# Tuning a minibinder against an AraC effector-binding domain

The target was an AraC effector-binding domain-containing protein from Pararobbsia, possibly just one domain of it.

Target sequence: MDAQHAFELAPPRFEHGPERKIAGFGERYRHGAVEGIPGLWYRFAPLIGKVPHQAGSVTYGVCYGGDETSFDYLAGVEVSSHVGLDETFRTVTLPATEYAVFTHRGHVSGIHQTFEMIWGRWLPESGRQFAQSPMFERYGEAFDPATSSGDVEIWCPLQT

Starting minibinder: SNEILRRLLNFDFAANGGNASEYFALLLELMRRLEREGEDAFDFSEFFDEDDDLQDIFQKLFRRMRGVPGAQNFIFFLYYRYPELLRRRR

Predicted complex (target, then binder):
Amino acid sequence: MDAQHAFELAPPRFEHGPERKIAGFGERYRHGAVEGIPGLWYRFAPLIGKVPHQAGSVTYGVCYGGDETSFDYLAGVEVSSHVGLDETFRTVTLPATEYAVFTHRGHVSGIHQTFEMIWGRWLPESGRQFAQSPMFERYGEAFDPATSSGDVEIWCPLQT
Amino acid sequence: SNEILRRLLNFDFAANGGNASEYFALLLELMRRLEREGEDAFDFSEFFDEDDDLQDIFQKLFRRMRGVPGAQNFIFFLYYRYPELLRRRR
């Protein structure tokens, strides 16, 4: 039996997150056909810091509007207002609710291991249920886009 | 041998107060077993039509969680993690 790198999920923090208005570039993708998402980020990245009413420099990856075949994805930043955004922008509002917040550490290519522990282990052991609102990734100061590595927060809304 | 499939097909969402977390975990374990051991890990003919391919089976299992909170985020994750099992080229 080979010794394997033991992956452990740090316990989440629980946070009542505020309402957040997210603005950026968004597209609808079929499940399993998401090869366009890196290109979406590439097109949005030059606008970071220049979005009208941008609140801070944190970026968000938001999956929403999903059904069995497709979903919407938004690569964006928080804004204090949707006013002045031209038609190229898409928006989503993340509701004020309780979240379980997990931290993925390392290169983003490994993020699937973090999700696997959330869905396969933490959630069934927690006694909690996720809410219908969007789950999202938050890329703050601890994340380095040049290396695609660091800390990425995964915000999972909780049903109350 | 087929216990995972039996539990998925018999899962009573109402009896669990609408909490689908165990269904998600069972479906993830199904995906893990298929990736690790291949289709021969399970006898799909016990529960599914001989004409059903693996994609048909997954769609039936996904449909069982229609309307369940978090299900669409879970489906997104499964396609991201297991594209070779879930993506069908027709």
């Amino acid at each position: 039996m080979d010794a394997q790198h033991a992956f452990e999920l740090a316990p989440p923090r629980f946070e009542h997150g505020p309402e957040r208005k997210i603005a950026g570039f968004g597209e609808r993708y079929r499940h399993g056909a998401v090869e366009g998402i890196p290109g979406l980020w590439y097109r949005f990245a030059p606008l970071i810091g220049k979005v009208p009413h941008q609140a801070g420099s944190v970026t968000y990856g938001v999956c929403y509007g999903g059904d069995e075949t497709s979903f919407d994805y938004l690569a964006g930043v928080e804004v204090s207002s949707h006013v002045g955004l031209d038609e190229t922008f898409r928006t989503v509002t993340l509701p004020a609710t309780e979240y379980a917040v997990f931290t993925h550490r390392g290169h983003v290519s490994g993020i699937h291991q973090t999700f696997e522990m959330i869905w396969g282990r933490w959630l069934p052991e927690s006694g909690r249920q996720f809410a219908q609102s969007p789950m999202f990734e938050r890329y703050g100061e601890a994340f380095d886009p040049a290396t695609s590595s660091g800390d990425v927060e995964i915000w999972c809304p909780l049903q109350t | 041998s087929n216990e995972i499939l039996r539990r998925l097909l018999n899962f009573d969402f109402a009896a669990n107060g609408g909490n689908a977390s165990e269904y998600f975990a069972l479906l993830l374990e199904l995906m893990r077993r298929l990736e690790r051991e291949g289709e021969d890990a399970f006898d799909f003919s016990e529960f599914f039509d001989e004409d059903d391919d693996l994609q048909d089976i997954f769609q039936k299992l996904f449909r069982r969680m229609r309307g369940v909170p978090g299900a669409q985020n879970f489906i997104f994750f499964l396609y991201y993690r297991y594209p070779e099992l879930l993506r069908r080229r027709r």

The 90-residue binder sat on the target mainly through two helices. Helix 2 lay along the target helix bearing Glu116, Trp119, Leu123 and Pro124. Helix 4 met that same helix and reached across to the target's Cys63, Phe71 and the loop around His31. Binder loops and a few salt bridges lined the edges.

All structures and effects here came from computational prediction, with nothing measured. Each candidate was built on and compared with the baseline, the best design up to that point. Mutations always refer to the binder.

## 1. p.Asn73Leu

Asn73, in binder helix 4, rested against the target's Trp119 and Met135. Replacing it with leucine was predicted to be very harmful, and no reliable binding pose emerged. Leucine is similar in size but cannot hydrogen bond through its side chain, so this spot may need a polar group despite its greasy neighbors.

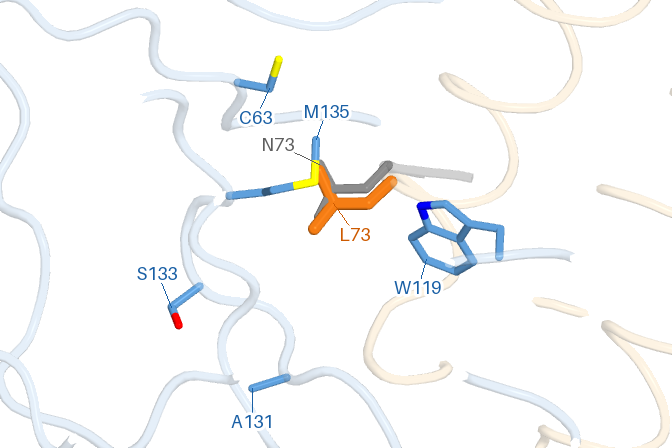
The p.Asn73Leu site near Trp119, Ser133 and Met135, with the old side chain in gray, the new one in orange and target residues in blue. Throughout, dashed lines are the polar contacts of just the one model drawn; the text follows the consensus of the predictions, so the two can differ.

## 2. p.Asn73Phe

This candidate put an aromatic ring at the same position, beside the target's Trp119 and Met135. Predicted binding diminished sharply, again without a trustworthy pose. Both substitutions removed the amide, suggesting that its polarity or compact shape mattered more than extra hydrophobic surface.

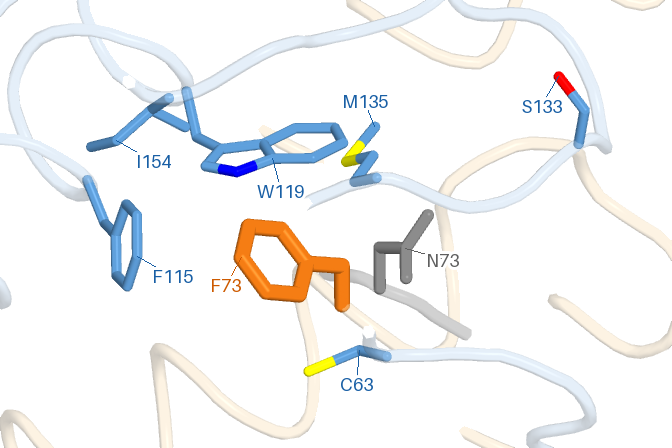
A view of p.Asn73Phe with the target's Phe115, Trp119, Ser133 and Met135.

## 3. p.Phe24Ser/p.Arg66Gln

Phe24 in binder helix 2 covered the target's Trp119 and Leu123, while the binder's loop residue Arg66 formed a salt bridge with target Glu68. Together the mutations were predicted to be very harmful. The complex could not be placed with confidence. Losing either the ring or the charge could have been responsible.

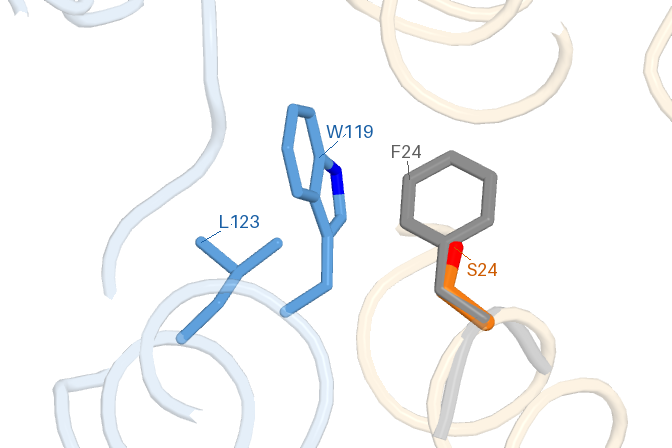
The p.Phe24Ser mutation beside the target's Trp119 and Leu123.

## 4. p.Phe77Leu

Phe77, in binder helix 4, pressed on the target's Phe115, Glu116 and Trp119. Leucine was predicted to be harmless, with essentially no change, and the baseline stayed.

Leu77 kept those partners and added His112. Elsewhere the binder picked up contacts with the target's Tyr64, Glu68 and Gln132 but lost its hold on Pro124 and Cys63. A small repositioning may have let gains offset losses.

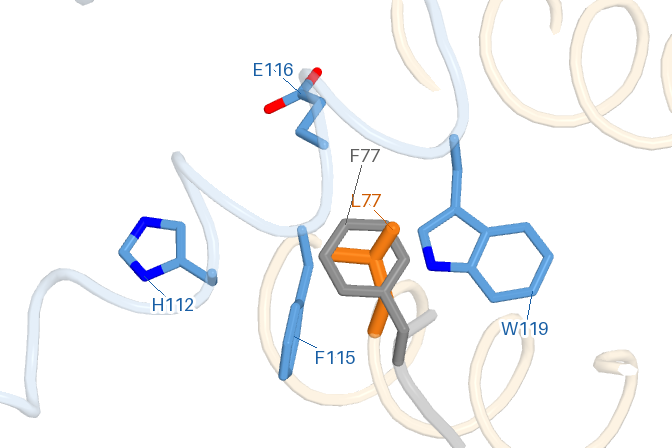
The p.Phe77Leu mutation among the target's His112, Phe115, Glu116 and Trp119.

## 5. p.Leu28Val

Leu28, in binder helix 2, leaned on the target's Glu116 and Trp119. Shortening it to valine was predicted to boost binding, and this candidate became the baseline.

Val28 touched Glu116 and Gly120, while the binder's Tyr80 gained a contact with target Ile111. Glycine has no side chain, so a short residue opposite it plausibly let the helices sit closer.

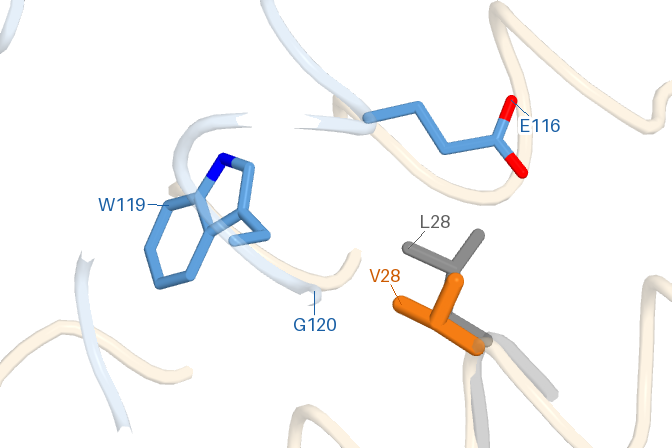
The p.Leu28Val mutation facing the target's Glu116, Trp119 and Gly120.

## 6. p.Pro69Met

Pro69, in the binder loop before helix 4, lay against the target's Ala131 and Gln159. Methionine here was predicted to be strongly harmful.

Met69 kept both partners and added Gln132, and the binder's Arg81 gained a hydrogen bond to target His112. The contacts therefore did not explain the drop. Proline restricts the backbone, and the loop may have depended on that stiffness.

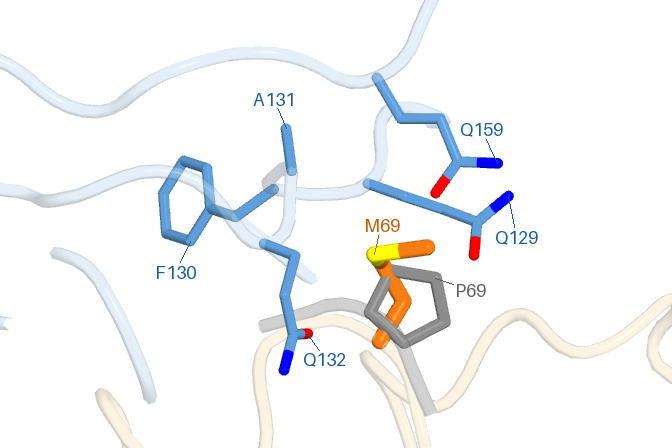
A view of p.Pro69Met with the target's Ala131, Gln132 and Gln159.

## 7. p.Gln72Tyr/p.Phe74Pro

Both positions were in binder helix 4, where Gln72 touched the target's Gly66 and Asp67 and Phe74 touched Trp119. The pair was predicted to diminish binding greatly and left no dependable pose. Proline can disrupt a helix and tyrosine could have crowded the target loop, but their effects could not be separated.

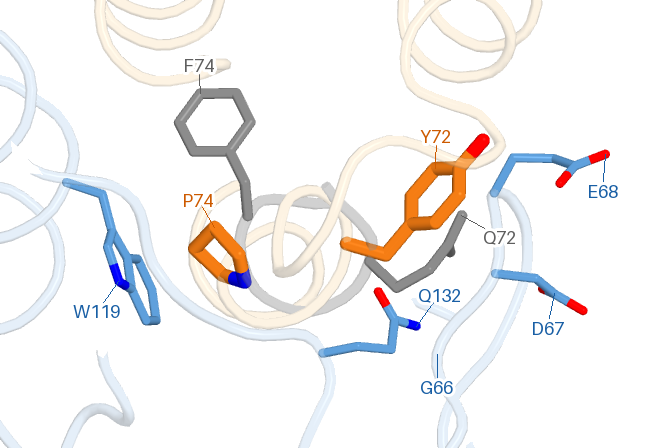
The p.Gln72Tyr/p.Phe74Pro pair near the target's Gly66, Asp67 and Trp119.

## 8. p.Phe77Met

Here the binder's Phe77, still against the target's Phe115, Glu116 and Trp119, became methionine. The mutation was predicted to be harmful.

Met77 held on to Phe115 and Trp119 but lost Glu116. New contacts from binder Phe76 to target Met135 and binder Arg81 to target Glu116 did not compensate. A flexible chain probably filled this space less well than a flat ring.

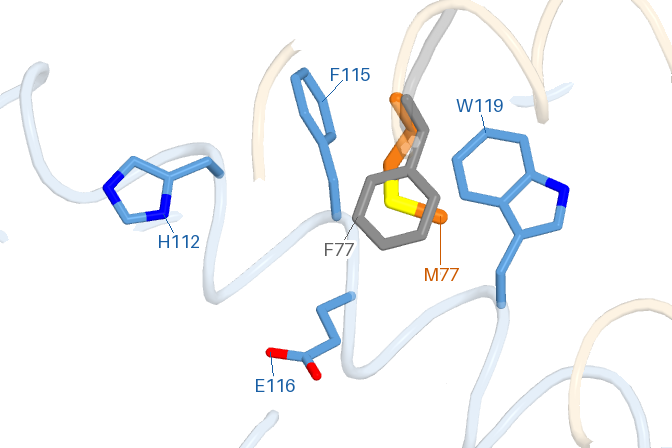
The p.Phe77Met mutation with the target's Phe115, Glu116 and Trp119.

## 9. p.Arg63Met/p.Phe76Leu

The binder's Arg63, in helix 3, only grazed target Glu68, while Phe76 in helix 4 sat against the target's Cys63 and Phe71. A large loss of binding was predicted for this candidate.

Met63 made no lasting target contact. Leu76 kept the old partners and added His31. The lost ring was a plausible culprit, though this pair alone could not establish that.

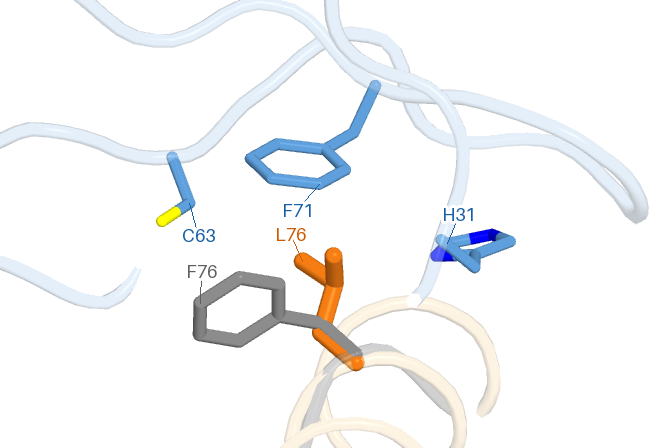
The p.Phe76Leu half of the pair, near the target's His31, Cys63 and Phe71.

## 10. p.Asn19Met

In the baseline, the binder's loop residue Asn19 nestled against target Gln129 and made a backbone hydrogen bond with it. The switch to methionine was predicted to be very harmful.

Met19 touched Arg128 and Gln129, but the hydrogen bond disappeared. Asparagine often stabilizes turns, so it may have held the backbone in position for that bond.

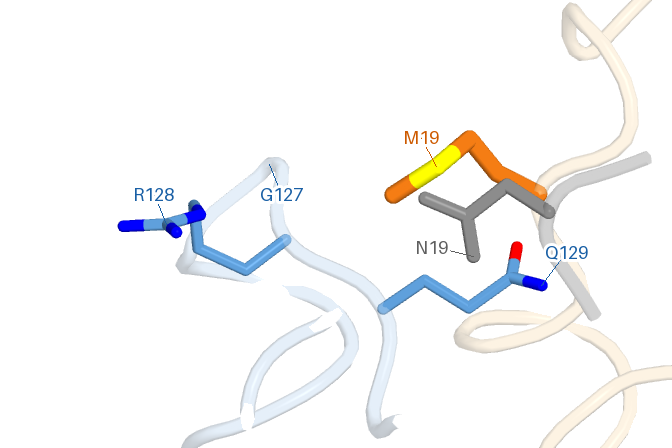
A view of p.Asn19Met beside the target's Gly127, Arg128 and Gln129.

## 11. p.Phe77Leu

Leucine again replaced the binder's Phe77 against the target's Phe115, Glu116 and Trp119, now with Val28 in the baseline. This time it was predicted to diminish binding severely.

Leu77 kept Phe115 and Trp119 but traded Glu116 for Met135, while the binder's Tyr82 moved against Glu116. Only position 28 differed from candidate 4. Binder positions 28 and 77 bordered the same target patch, so shrinking both may have left it underfilled. A mutation tolerated in one background can be costly in another.

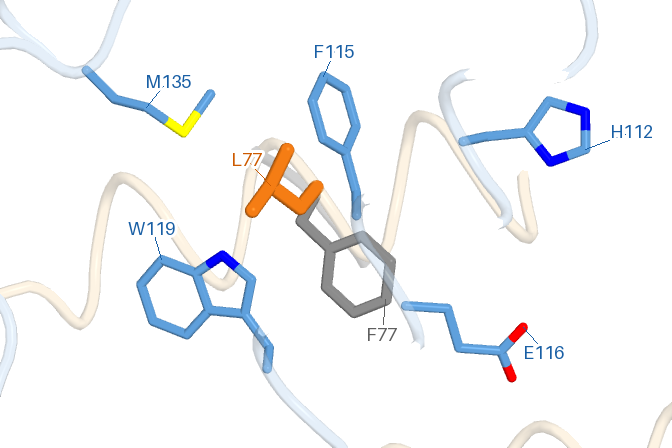
The p.Phe77Leu mutation with the target's Phe115, Glu116, Trp119 and Met135.

## 12. p.Phe76Leu

This candidate changed only the binder's Phe76, the ring against the target's Cys63 and Phe71. On its own, leucine was predicted to be highly harmful.

As in candidate 9, Leu76 touched His31, Cys63 and Phe71, so this mutation was enough to produce a large drop without p.Arg63Met. Reaching the same neighbors apparently could not replace the broad face of an aromatic ring.

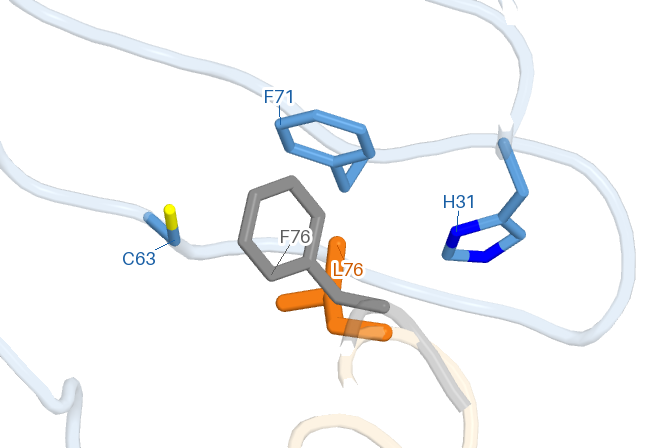
The single p.Phe76Leu mutation among the target's His31, Cys63 and Phe71.

## 13. p.Phe76Trp/p.Tyr79Phe

In binder helix 4, Phe76 met the target's Cys63 and Phe71, and Tyr79 lay on His31 and Gly32. The combination was predicted to be helpful and became the new baseline.

Trp76 kept its partners and extended to Phe115, while Phe79 retained the tyrosine's contacts without its hydroxyl. Better filling by the larger ring would fit the leucine results, but neither mutation was tested alone, so the credit belonged to the pair.

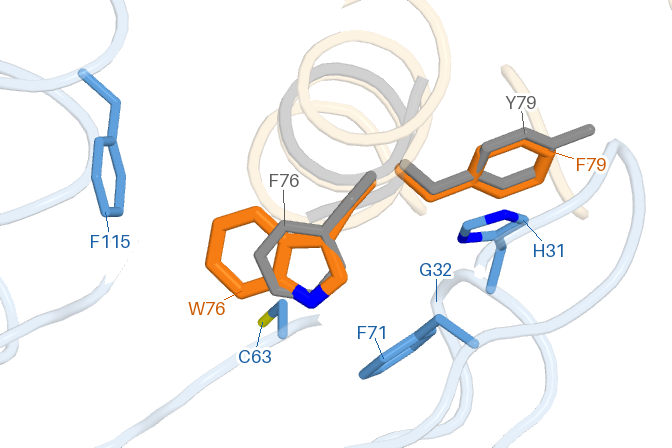
The p.Phe76Trp/p.Tyr79Phe pair with the target's His31, Gly32, Cys63, Phe71 and Phe115.

## 14. p.Ser21Ala

Ser21, in binder helix 2, sat against the target's Leu123 and Pro124. Alanine was predicted to boost binding and was carried forward into the baseline.

Ala21 touched the same residues, and the binder's Trp76 gained a contact with target His31. A methyl group probably suited this nonpolar patch better than a hydroxyl, and alanine also favors helix formation.

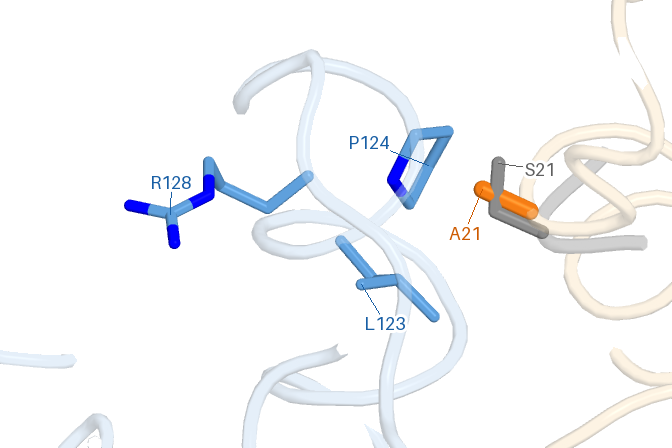
The p.Ser21Ala mutation next to the target's Leu123, Pro124 and Arg128.

## 15. p.Trp76Arg/p.Arg81Glu

The binder's Trp76 filled the space among the target's His31, Cys63, Phe71 and Phe115. Farther along helix 4, Arg81 touched target His112 and formed a salt bridge with Glu116. Mutating both was predicted to be very harmful, and no convincing pose remained. Either change could have done it: one put a charge into a largely hydrophobic site, and the other set like charges opposite each other.

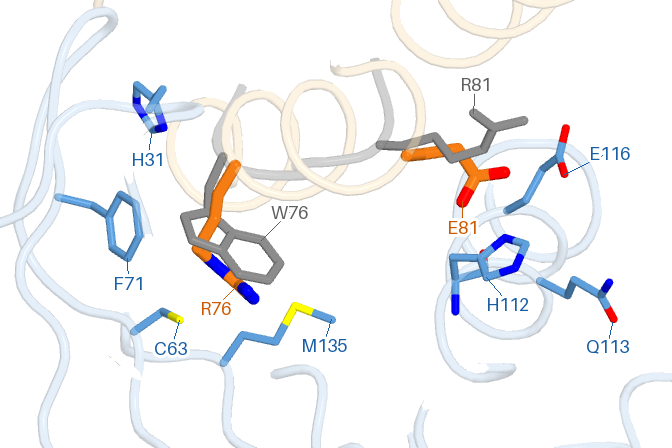
The p.Trp76Arg/p.Arg81Glu pair near the target's Cys63, Phe71, His112 and Glu116.

## 16. p.Phe74Ile/p.Arg87Asn

Phe74 in binder helix 4 touched target Trp119, and Arg87 in helix 5 touched target Gly32. Predicted binding diminished steeply with these mutations, and the binder's placement became uncertain. Isoleucine may have fitted the tryptophan poorly, or asparagine may have been too short to reach the loop.

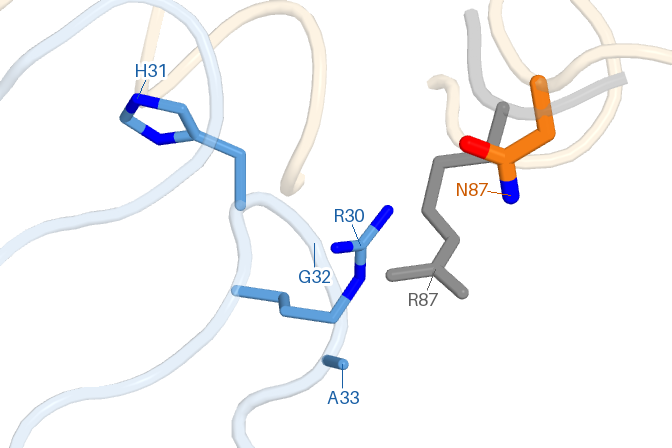
The p.Arg87Asn mutation, overlaid on the baseline's pose, near the target's Arg30, His31, Gly32 and Ala33.

## 17. p.Val28Leu/p.Gly70Asp

The binder's Val28 fitted against the target's Glu116 and Gly120, and its loop residue Gly70 made a backbone hydrogen bond with target Gln132. This candidate was predicted to be strongly harmful.

Leu28 only brushed Glu116, Trp119 and Gly120, while Asp70 met Phe130 and lacked the hydrogen bond. The binder's Asn73 also lost a hydrogen bond to the backbone of target Ser133, and Ala25 and Tyr80 came away from target Gly120 and Val34, respectively. Added bulk at either position may have pushed the surfaces apart.

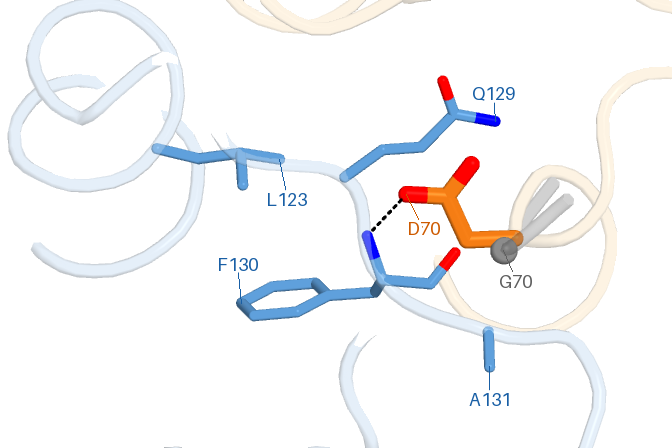
The p.Gly70Asp mutation beside the target's Gln129, Phe130 and Ala131.

## 18. p.Pro69Phe/p.Tyr80His

The binder's Pro69 lay on the target's Ala131 and Gln159, while Tyr80 in helix 4 spanned Val34, Ile111, His112 and Phe115. The pair was predicted to diminish binding drastically and yielded no credible pose. Losing the proline echoed candidate 6, but the smaller, more polar histidine could also have contributed.

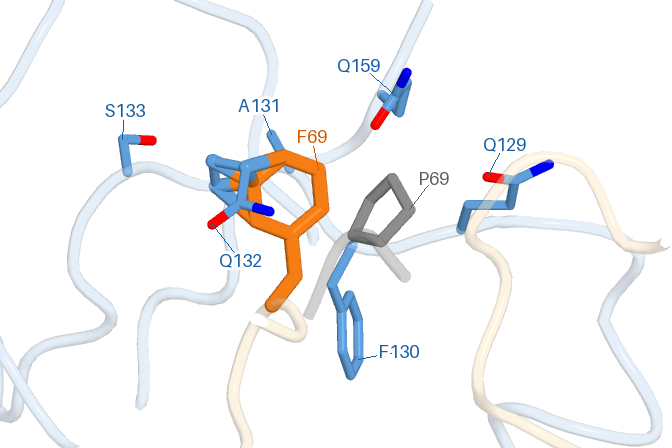
A view of p.Pro69Phe with the target's Ala131, Gln132 and Gln159.

## The resulting design

Candidate 14 was the best overall, carrying p.Ser21Ala/p.Leu28Val/p.Phe76Trp/p.Tyr79Phe. It was predicted to bind far better than the starting design, with a confidently modelled interface.

Final sequence: SNEILRRLLNFDFAANGGNAAEYFALLVELMRRLEREGEDAFDFSEFFDEDDDLQDIFQKLFRRMRGVPGAQNFIWFLFYRYPELLRRRR

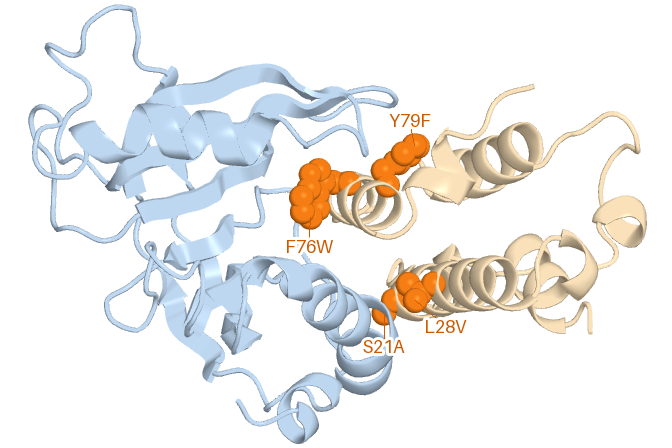
The whole final complex, with the target in pale blue, the binder in pale orange and side chains that differ from the start as orange spheres.

## What this target wants

The predictions favored small nonpolar side chains where binder helix 2 crossed the target's Gly120, Leu123 and Pro124: alanine at 21 and valine at 28. In helix 4 they favored aromatics. Tryptophan at 76, introduced alongside Phe79, filled the site by the target's Cys63, Phe71 and Phe115. Phenylalanine at 77 covered target Phe115 and Trp119 and was preferred over leucine or methionine once Val28 was present.

The binder's Asn19, Asn73 and Pro69 appeared to supply hydrogen bonds or backbone shape that larger hydrophobic residues could not. Its Phe24, Phe74, Gly70 and Tyr80 also looked worth keeping, although they were changed only in pairs. Binder Arg32 and Arg81 complemented the target's Glu116 with salt bridges.

The predictions argued against shrinking the ring at binder position 76, trimming 28 and 77 together, and making the asparagines greasy. Less certainly, they also disfavored a charge at 76, an acid facing target Glu116, and extra bulk at binder position 70.